# Reading a nanobody interface through its substitutions

The target is PTS lactose/cellobiose transporter subunit IIA from Bacillota.

Target sequence: MKGLENILMELVCYAGNAKSMALQAVMKAENKDMEAAKEKLQDAKGELHKAHTIQTDLMTKEIQGEPIEKSILLIHAQDHFMAANTVIELAERFLRLYENFKR

Starting nanobody, numbered sequentially like the target: QLQLQESGPGLVKPSETLSLTCTVSGGSVSKRGDFLGWIRQPPGKGLEWIGDIDHTRSTHYNPSLENRVTISVDTSKNQFSLKLSSVTAADTAVYYCARVRFDLYSSEPEYVRGQGTLVTVSS

The two are predicted to dock like this:
């Protein structure tokens, strides 16, 4: 079983990967490779899923009475998750916008 | 319509391996954007994510369970499975298989879950 610090580092890594993939999806759309852009954005959502399941598991355990140590690392992990989620949402809009300007 | 059906023994002895299979109908176990997974609900407690597997066979396990969990896919039977080793009474729960789908233009994932099967760990 992993300690909380290692779990939070995994969350940060998954969120970072998701954000990177979402930005790559936008770059592929800029280069007119819409099929690759769509696949990369879907991969980004899947990567964010991995972060989300960890976050949800931690929240569920806290609600059930398991103490979760509050730390700068915990705050950092939440910031990375929210940033990745926001970037993915915007990347969706960019791909839709680019698709609509394509005839 | 996609449907998921759990199968496997309802009673498992302590220290043995819990083994469940999920049969998928109306869809494929090897689709990009799909995560095939297992969740459980111990008596009187909330749902607990166990793990999932994607179309590349990449697995993602609950850190609390990861050293005891194996999830695998059998594409020829359109099934995926859970093995949880070294079980104790704490592993008694209703087990559900599930599919989470991340579509490109959907703001929310699609979630499909089986009806669940009770597995009791007891001597």
């Amino acid at each position: 079983m992993k300690g909380l610090e290692n779990i939070l580092m995994e969350l940060v890594c998954y969120a970072g990967n998701a954000k990177s993939m979402a930005l790559q999806a936008v770059m592929k759309a800029e280069n007119k490779d819409m099929e690759a852009a769509k696949e990369k954005l879907q991969d980004a959502k899947g990567e964010l899923h991995k972060a989300h399941t960890i976050q949800t598991d931690l929240m569920t355990k806290e609600i059930q009475g398991e103490p979760i140590e509050k730390s700068i690392l915990l705050i950092h992990a939440q910031d990375h998750f929210m940033a990745a989620n926001t970037v993915i949402e915007l990347a969706e809009r960019f791909l839709r916008l680019y698709e609509n300007f394509k005839r | 319509q996609l449907q998921l059906q759990e199968s496997g023994p309802g009673l498992v002895k302590p220290s043995e391996t819990l083994s469940l299979t999920c049969t998928v109908s109306g869809g494929s176990v090897s689709k990009r954007g799909d995560f095939l997974g297992w969740i459980r609900q111990p008596p009187g407690k909330g749902l607990e994510w166990i793990g999932d597997i994607d179309h590349t066979r990449s697995t993602h396990y609950n850190p609390s369970l990861e050293n005891r969990v194996t999830i695998s896919v059998d594409t020829s039977k359109n099934q995926f499975s859970l093995k949880l080793s070294s079980v104790t009474a704490a592993d008694t729960a209703v087990y559900y298989c599930a599919r989470v789908r991340f579509d490109l233009y959907s703001s929310e994932p699609e979630y499909v879950r089986g009806q669940g099967t009770l597995v009791t760990v007891s001597s």

All structures and outcomes here are computed predictions, not laboratory measurements.

## CDR1 and CDR3 along the target's helices

What does Arg32→Asn/Phe35→Tyr do in the binder's CDR1 loop? The modelled interaction gets weaker. In the starting design, Arg32 lies against target Glu39 and Gln42 and forms a salt bridge with Asp43, while Phe35 covers target Gly46 and His49. The candidate cannot be placed reliably, so either the lost positive charge or the added hydroxyl could be responsible.

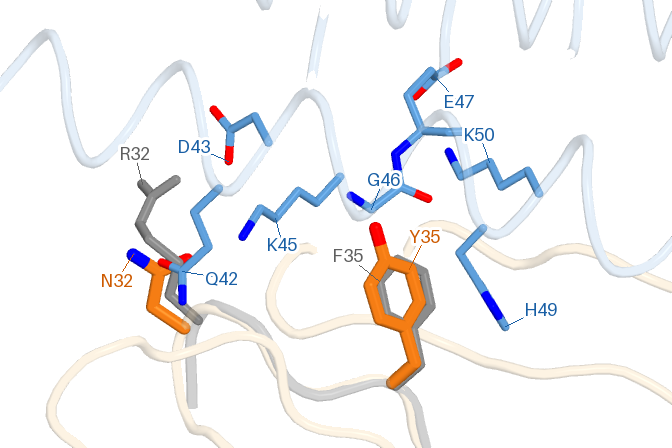
Arg32→Asn/Phe35→Tyr laid onto the earlier pose, with old side chains gray, new ones orange, and target residues including Gln42, Asp43 and His49 blue. Throughout, dashed lines are the polar contacts of just the one model drawn; the description keeps to bonds found in a majority of the models.

How does Phe102→Tyr/Ser107→His fare in CDR3? Computed binding goes up sharply, and this candidate becomes the running best. Tyr102 keeps phenylalanine's packing against target Lys45 and His49 and its backbone hydrogen bond to Gln42, adding a hydrogen bond to His49. Where Ser107 had no lasting contact, His107 hydrogen-bonds to target Asn85 and Glu92 and rests against Glu89. Both substitutions plausibly help, but their shares are unknown.

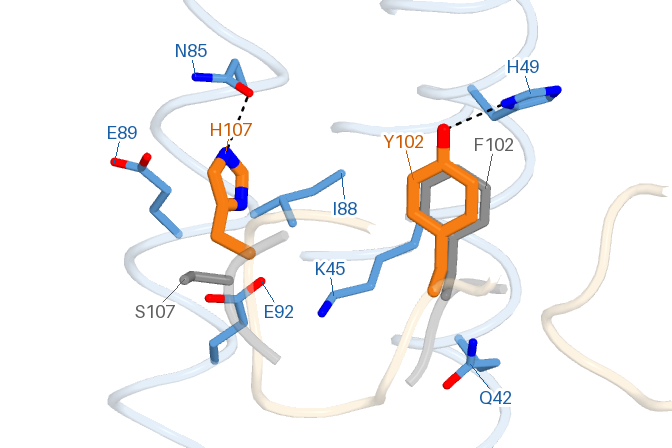
Phe102→Tyr/Ser107→His with target Lys45, His49, Asn85, Glu89 and Glu92.

## CDR2 and CDR3 side by side

What happens with His60→Ala/His107→Asn? The modelled interface deteriorates badly. His60, in CDR2, nestles against target Tyr14, Lys50 and Ile54, hydrogen-bonding to Thr53 and the Lys50 backbone. Alanine offers neither that bulk nor a polar side chain, and Asn107 may not reach histidine's partners. With no dependable structure for the candidate, both explanations remain inferences.

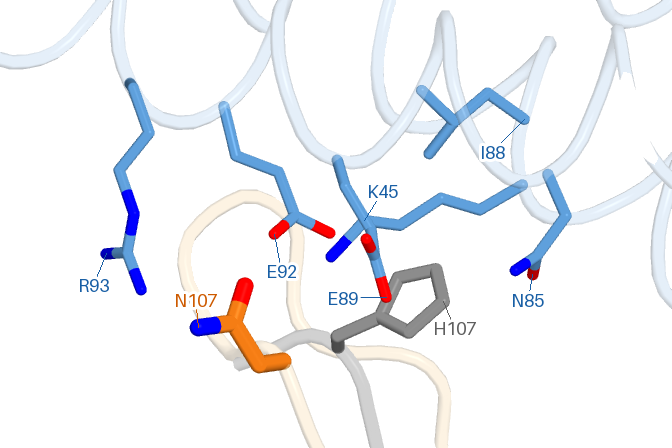
His107→Asn overlaid on the earlier pose, near target Asn85, Glu89 and Glu92.

Do charged side chains suit CDR3, as in Tyr102→Glu/His107→Arg? The pair is predicted to be strongly deleterious, and no trustworthy binding arrangement emerges. Glutamate removes the ring that meets target Lys45 and His49. Arginine might seem a match for target Glu89 and Glu92, but it is longer than histidine and could be repelled by the target's nearby Arg93.

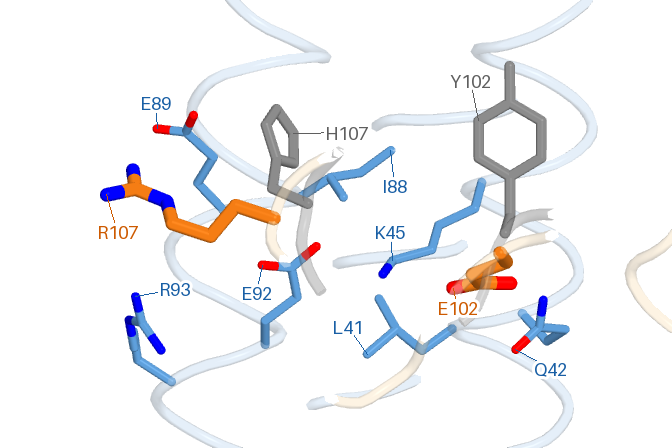
Tyr102→Glu/His107→Arg placed on the earlier pose, with target Lys45, Glu89, Glu92 and Arg93.

What about Gly33→Gln/His60→Asp, spanning CDR1 and CDR2? Computed binding goes down steeply, leaving the binder's position uncertain. Gly33 only grazes target Gln42, and glutamine could crowd that spot or alter the loop's shape. Aspartate, short and charged, seems a poor replacement for a ring beside target Tyr14 and Ile54. The two effects cannot be separated.

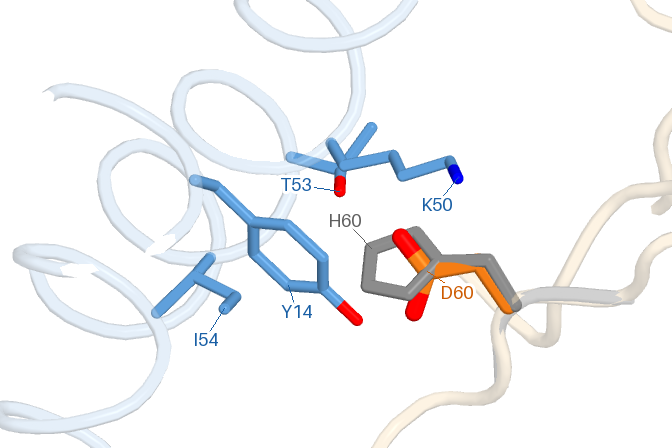
His60→Asp superimposed on the earlier pose, among target Tyr14, Lys50, Thr53 and Ile54.

How much does Asp52→Ser alone change in CDR2? The modelled interaction gets much weaker, with no convincing complex. Binder Asp52 touches target His49 and hydrogen-bonds to it. Serine can also form hydrogen bonds, so the result suggests that aspartate's extra reach or negative charge matters.

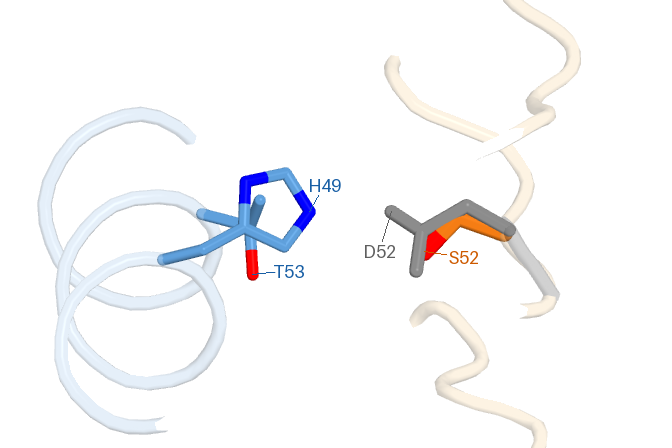
Asp52→Ser set onto the earlier pose, beside target His49 and Thr53.

Where does Tyr102→Asn/His107→Leu take the design? The modelled interface deteriorates severely, and the new contacts cannot be read with confidence. Asparagine lacks tyrosine's broad surface for target Lys45 and His49, while leucine's side chain cannot hydrogen-bond to target Asn85 or Glu92. Either loss could contribute.

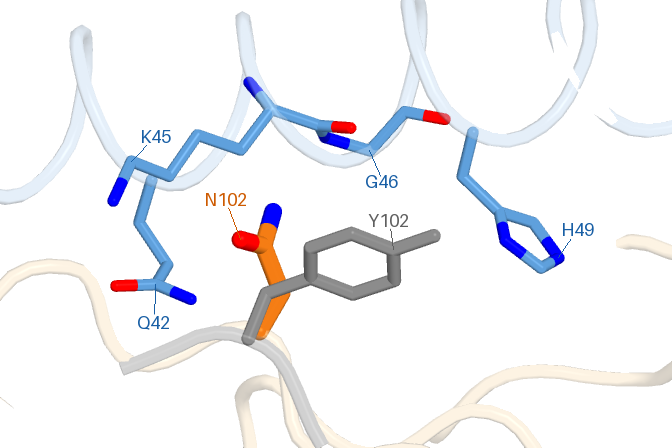
Tyr102→Asn mapped onto the earlier pose, with target Gln42, Lys45, Gly46 and His49.

Does Tyr111→Glu, near the end of CDR3, make a difference? Computed binding goes up, and Glu111 joins the running best. Neither the old nor the new residue holds a persistent contact with the target, so the contacts do not explain this gain.

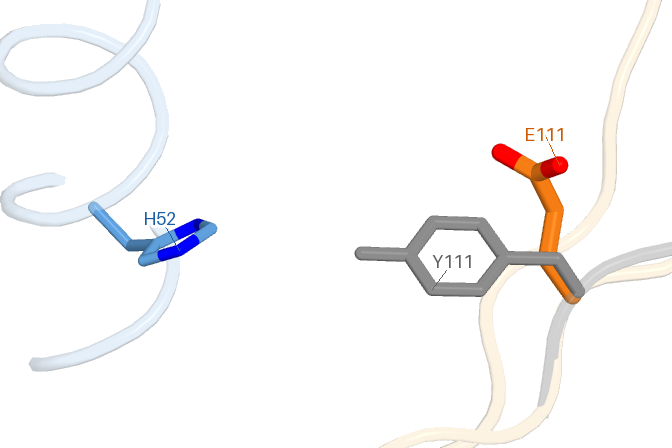
Tyr111→Glu shown with target His52.

## The surface around target His49 and Lys50

What follows from Asp52→Leu in CDR2? It is predicted to be highly deleterious, and the binder finds no well-defined placement. Leucine is close to aspartate in shape but has no side-chain group to hydrogen-bond with target His49. Together with the serine result, this points to a preference for the carboxylate itself.

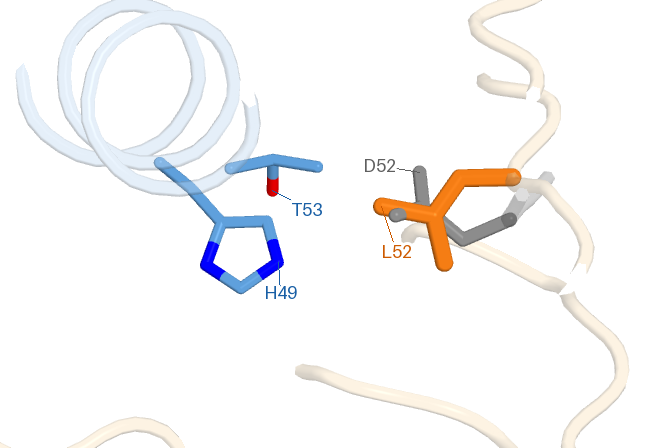
Asp52→Leu next to target His49 and Thr53.

How does the complex respond to Phe35→Ile/Tyr102→Arg, in CDR1 and CDR3? The modelled interaction becomes far weaker. Both original rings lie against target His49, and Phe35 also covers Gly46, whose lack of a side chain lets a flat ring approach the helix. Branched isoleucine may fit less well, and arginine may repel target Lys45, though the predicted geometry is too uncertain to tell.

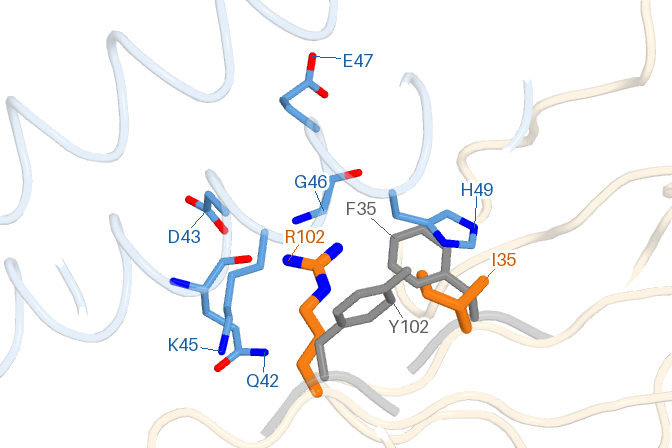
Phe35→Ile/Tyr102→Arg laid over the earlier pose, near target Lys45, Gly46 and His49.

What does a different ring in CDR2, His60→Phe, bring? It is predicted to be about neutral, so the running best keeps histidine. Phe60 sits against target Tyr14, Lys50, Thr53 and Ile54 without histidine's hydrogen bonds, suggesting that packing can stand in for them. Elsewhere, binder Asp52 loses its packing against target His49 and binder Ser64 its hydrogen bond to target Lys61, while a like-charge encounter between binder Glu48 and target Asp57 disappears.

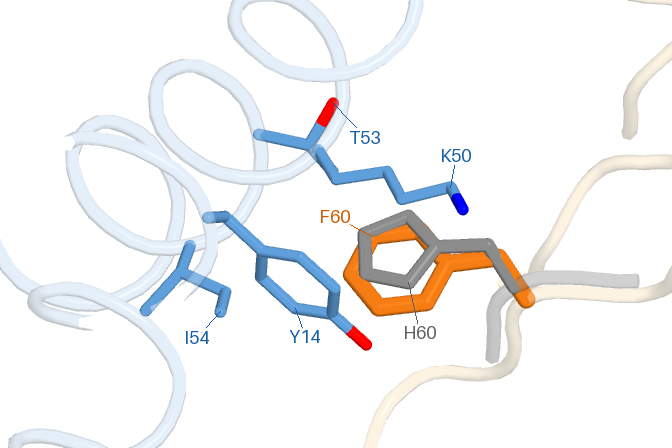
His60→Phe among target Tyr14, Lys50, Thr53 and Ile54.

## CDR3 between target Lys38 and Glu99

What comes of Arg101→His/Leu104→Val in CDR3? The modelled interface improves, and both substitutions enter the running best. Arg101 had no stable target contact, whereas His101 brushes Gln42. Val104 keeps leucine's contact with target Lys38 and backbone hydrogen bond to Lys45, but leans on Gln42 instead of Leu41.

Binder Arg32 also gains a backbone hydrogen bond to target Gln42, and binder Tyr105 now meets target Lys38. The loops may be settling more snugly, although neither substitution can take the credit alone.

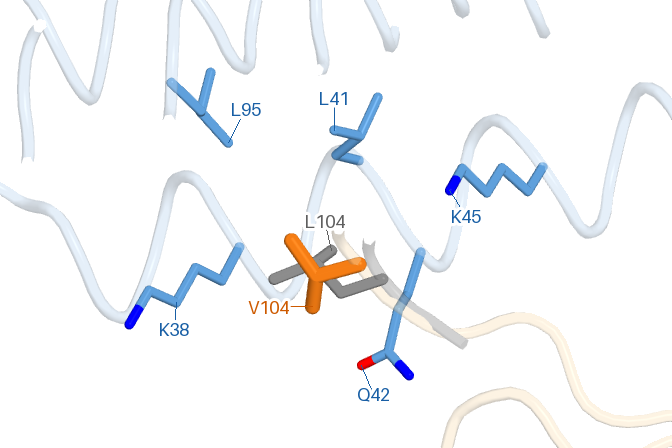
Leu104→Val with target Lys38, Leu41, Gln42 and Lys45.

And Tyr105→Asn, one position along? Computed binding goes down. Tyr105 spreads across target Lys38, Leu95, Arg96 and Glu99 and hydrogen-bonds to Glu99. Asparagine retains only the position's backbone hydrogen bond to Arg96, probably because it cannot span the patch. Binder Val104 regains target Leu41 but loses its backbone hydrogen bond to Lys45.

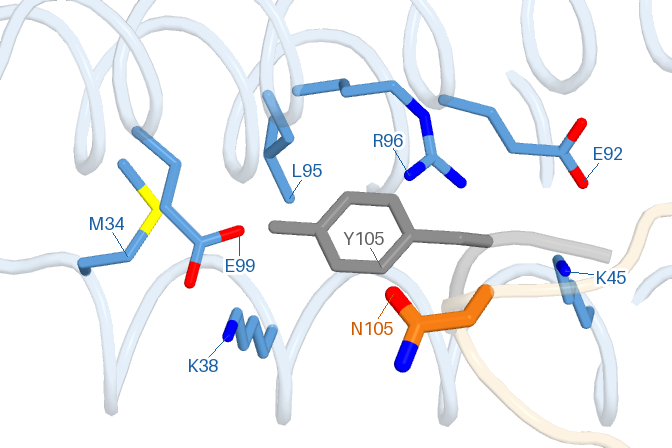
Tyr105→Asn facing target Lys38, Leu95, Arg96 and Glu99.

## CDR2 histidines and CDR3 rings

What is the effect of His55→Asn/His107→Lys? The modelled interaction gets weaker. Asn55 gives up a glancing contact between CDR2 and target Asp43. Lys107 loses histidine's hydrogen bonds to target Asn85 and Glu92 and its packing against Glu89 and Glu92, and brings a positive charge near target Arg93. That repulsion may contribute, but it is not tested alone. Binder Tyr105 picks up a contact with target Glu92, apparently too little to compensate.

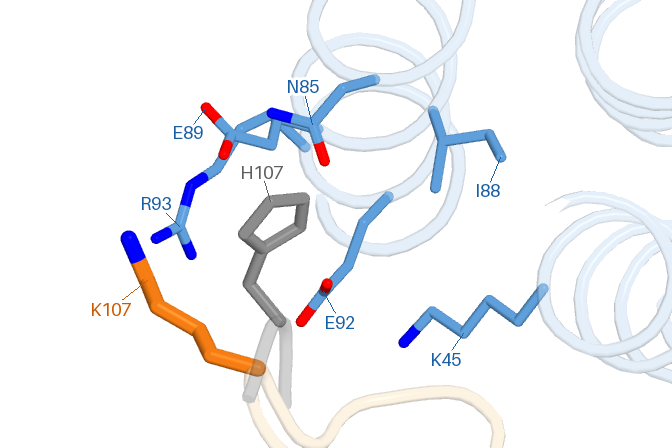
His107→Lys near target Asn85, Glu89, Glu92 and Arg93.

How does an amide compare with a ring in His60→Gln? Computed binding is roughly unchanged, and His60 stays. Gln60 keeps the hydrogen bond to the target's Lys50 backbone and lies against Lys50 and Thr53, but loses Tyr14, Ile54 and the hydrogen bond to Thr53. Binder Asp52 and Val104 also shed some packing. A new hydrogen bond from binder Asn62 to target Lys61, and the separation of binder Glu48 from target Asp57, may balance those losses.

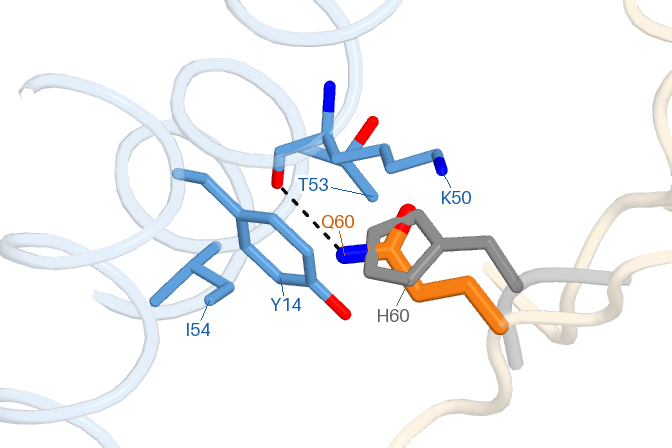
His60→Gln beside target Tyr14, Lys50, Thr53 and Ile54.

How does His55→Leu/Tyr102→Thr turn out? The modelled interface deteriorates greatly. Leu55 loses the light touch on target Asp43. Thr102 preserves the backbone hydrogen bond to target Gln42 and the contact with Lys45, but no longer reaches His49. Although binder Val100 now meets target His49, binder Asp52 loses its packing there, and binder His60 lets go of target Ile54 and the Lys50 backbone. The pair appears to loosen CDR2 as well as CDR3.

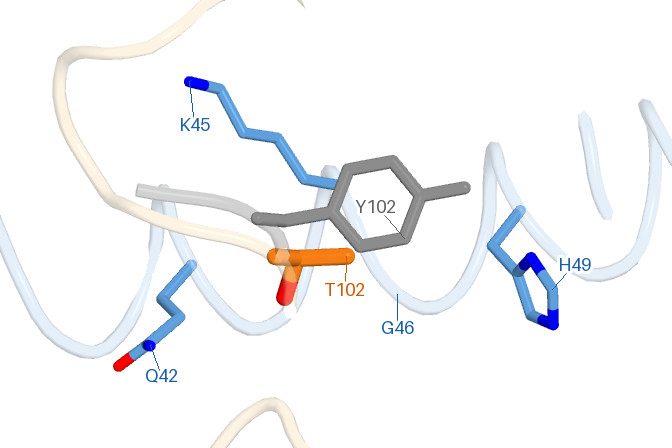
Tyr102→Thr with target Gln42, Lys45, Gly46 and His49.

What does an aliphatic side chain do in Tyr105→Leu? It is predicted to be deleterious. Leucine keeps the contacts with target Leu95 and Arg96, including the backbone hydrogen bond, and adds Glu92, but loses Lys38 and Glu99. As with asparagine, the likely shortfall is tyrosine's long, hydroxyl-tipped ring.

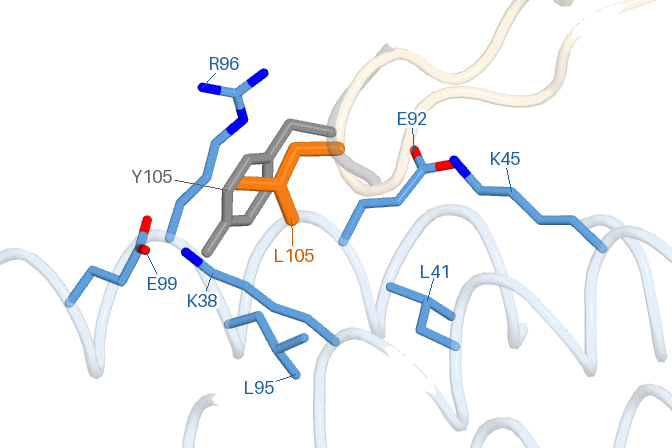
Tyr105→Leu among target Lys38, Glu92, Leu95, Arg96 and Glu99.

What if that substitution has a partner, as in Tyr105→Leu/His107→Thr? Computed binding goes down relative to the running best. Of tyrosine's target partners, Leu105 holds only Arg96, through packing and the backbone hydrogen bond. Thr107 merely skims target Glu92, probably too short to reproduce histidine's hydrogen bonds to Asn85 and Glu92.

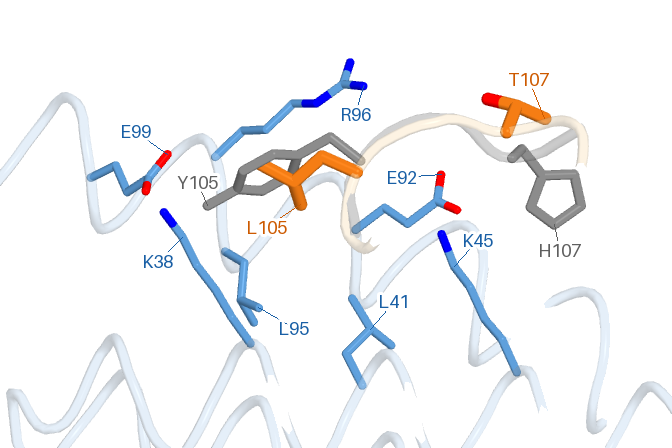
Tyr105→Leu/His107→Thr with target Lys38, Glu92, Leu95, Arg96 and Glu99.

## The whole interface

The best design overall carries Arg101→His/Phe102→Tyr/Leu104→Val/Ser107→His/Tyr111→Glu. Its modelled interaction is much stronger than the starting design's, and its interface is predicted with confidence.

Final sequence: QLQLQESGPGLVKPSETLSLTCTVSGGSVSKRGDFLGWIRQPPGKGLEWIGDIDHTRSTHYNPSLENRVTISVDTSKNQFSLKLSSVTAADTAVYYCARVHYDVYSHEPEEVRGQGTLVTVSS

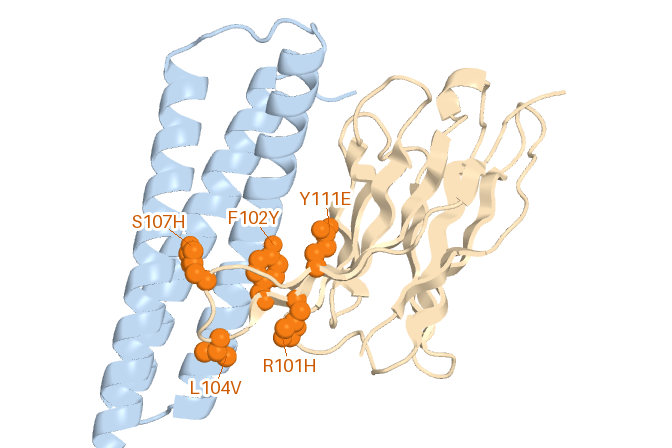
The whole final complex, with the target pale blue, the binder pale orange, and side chains that differ from the start as orange spheres.

The predictions favor a binder that surrounds target His49 with rings and hydrogen-bond partners: Phe35, Tyr102 and Asp52. The case for Asp52 is clearest, since replacing it alone with serine or leucine sharply lowers computed binding. Evidence for the rings comes from paired substitutions, which argue against small or charged residues at binder position 102.

In CDR3, the predictions prefer Tyr105, long enough to bridge target Lys38 and Glu99, over asparagine or leucine. They also favor His107 as a hydrogen-bond partner for target Asn85 and Glu92, though it only ever changes alongside another residue. Lysine or arginine there risks repulsion from target Arg93. The backbone of binder residues 102, 103, 104 and 106 holds target Gln42 and Lys45, so the loop's shape is probably worth preserving.

Binder position 60 is more permissive: histidine, phenylalanine and glutamine perform similarly, while alanine and aspartate appear only in pairs with much weaker predicted binding. Binder Arg32 supplies a positive charge that forms salt bridges with target Glu39 and Asp43 in the final model. The predictions also favor His101 with Val104 as a pair, and Glu111 for reasons the contacts leave open.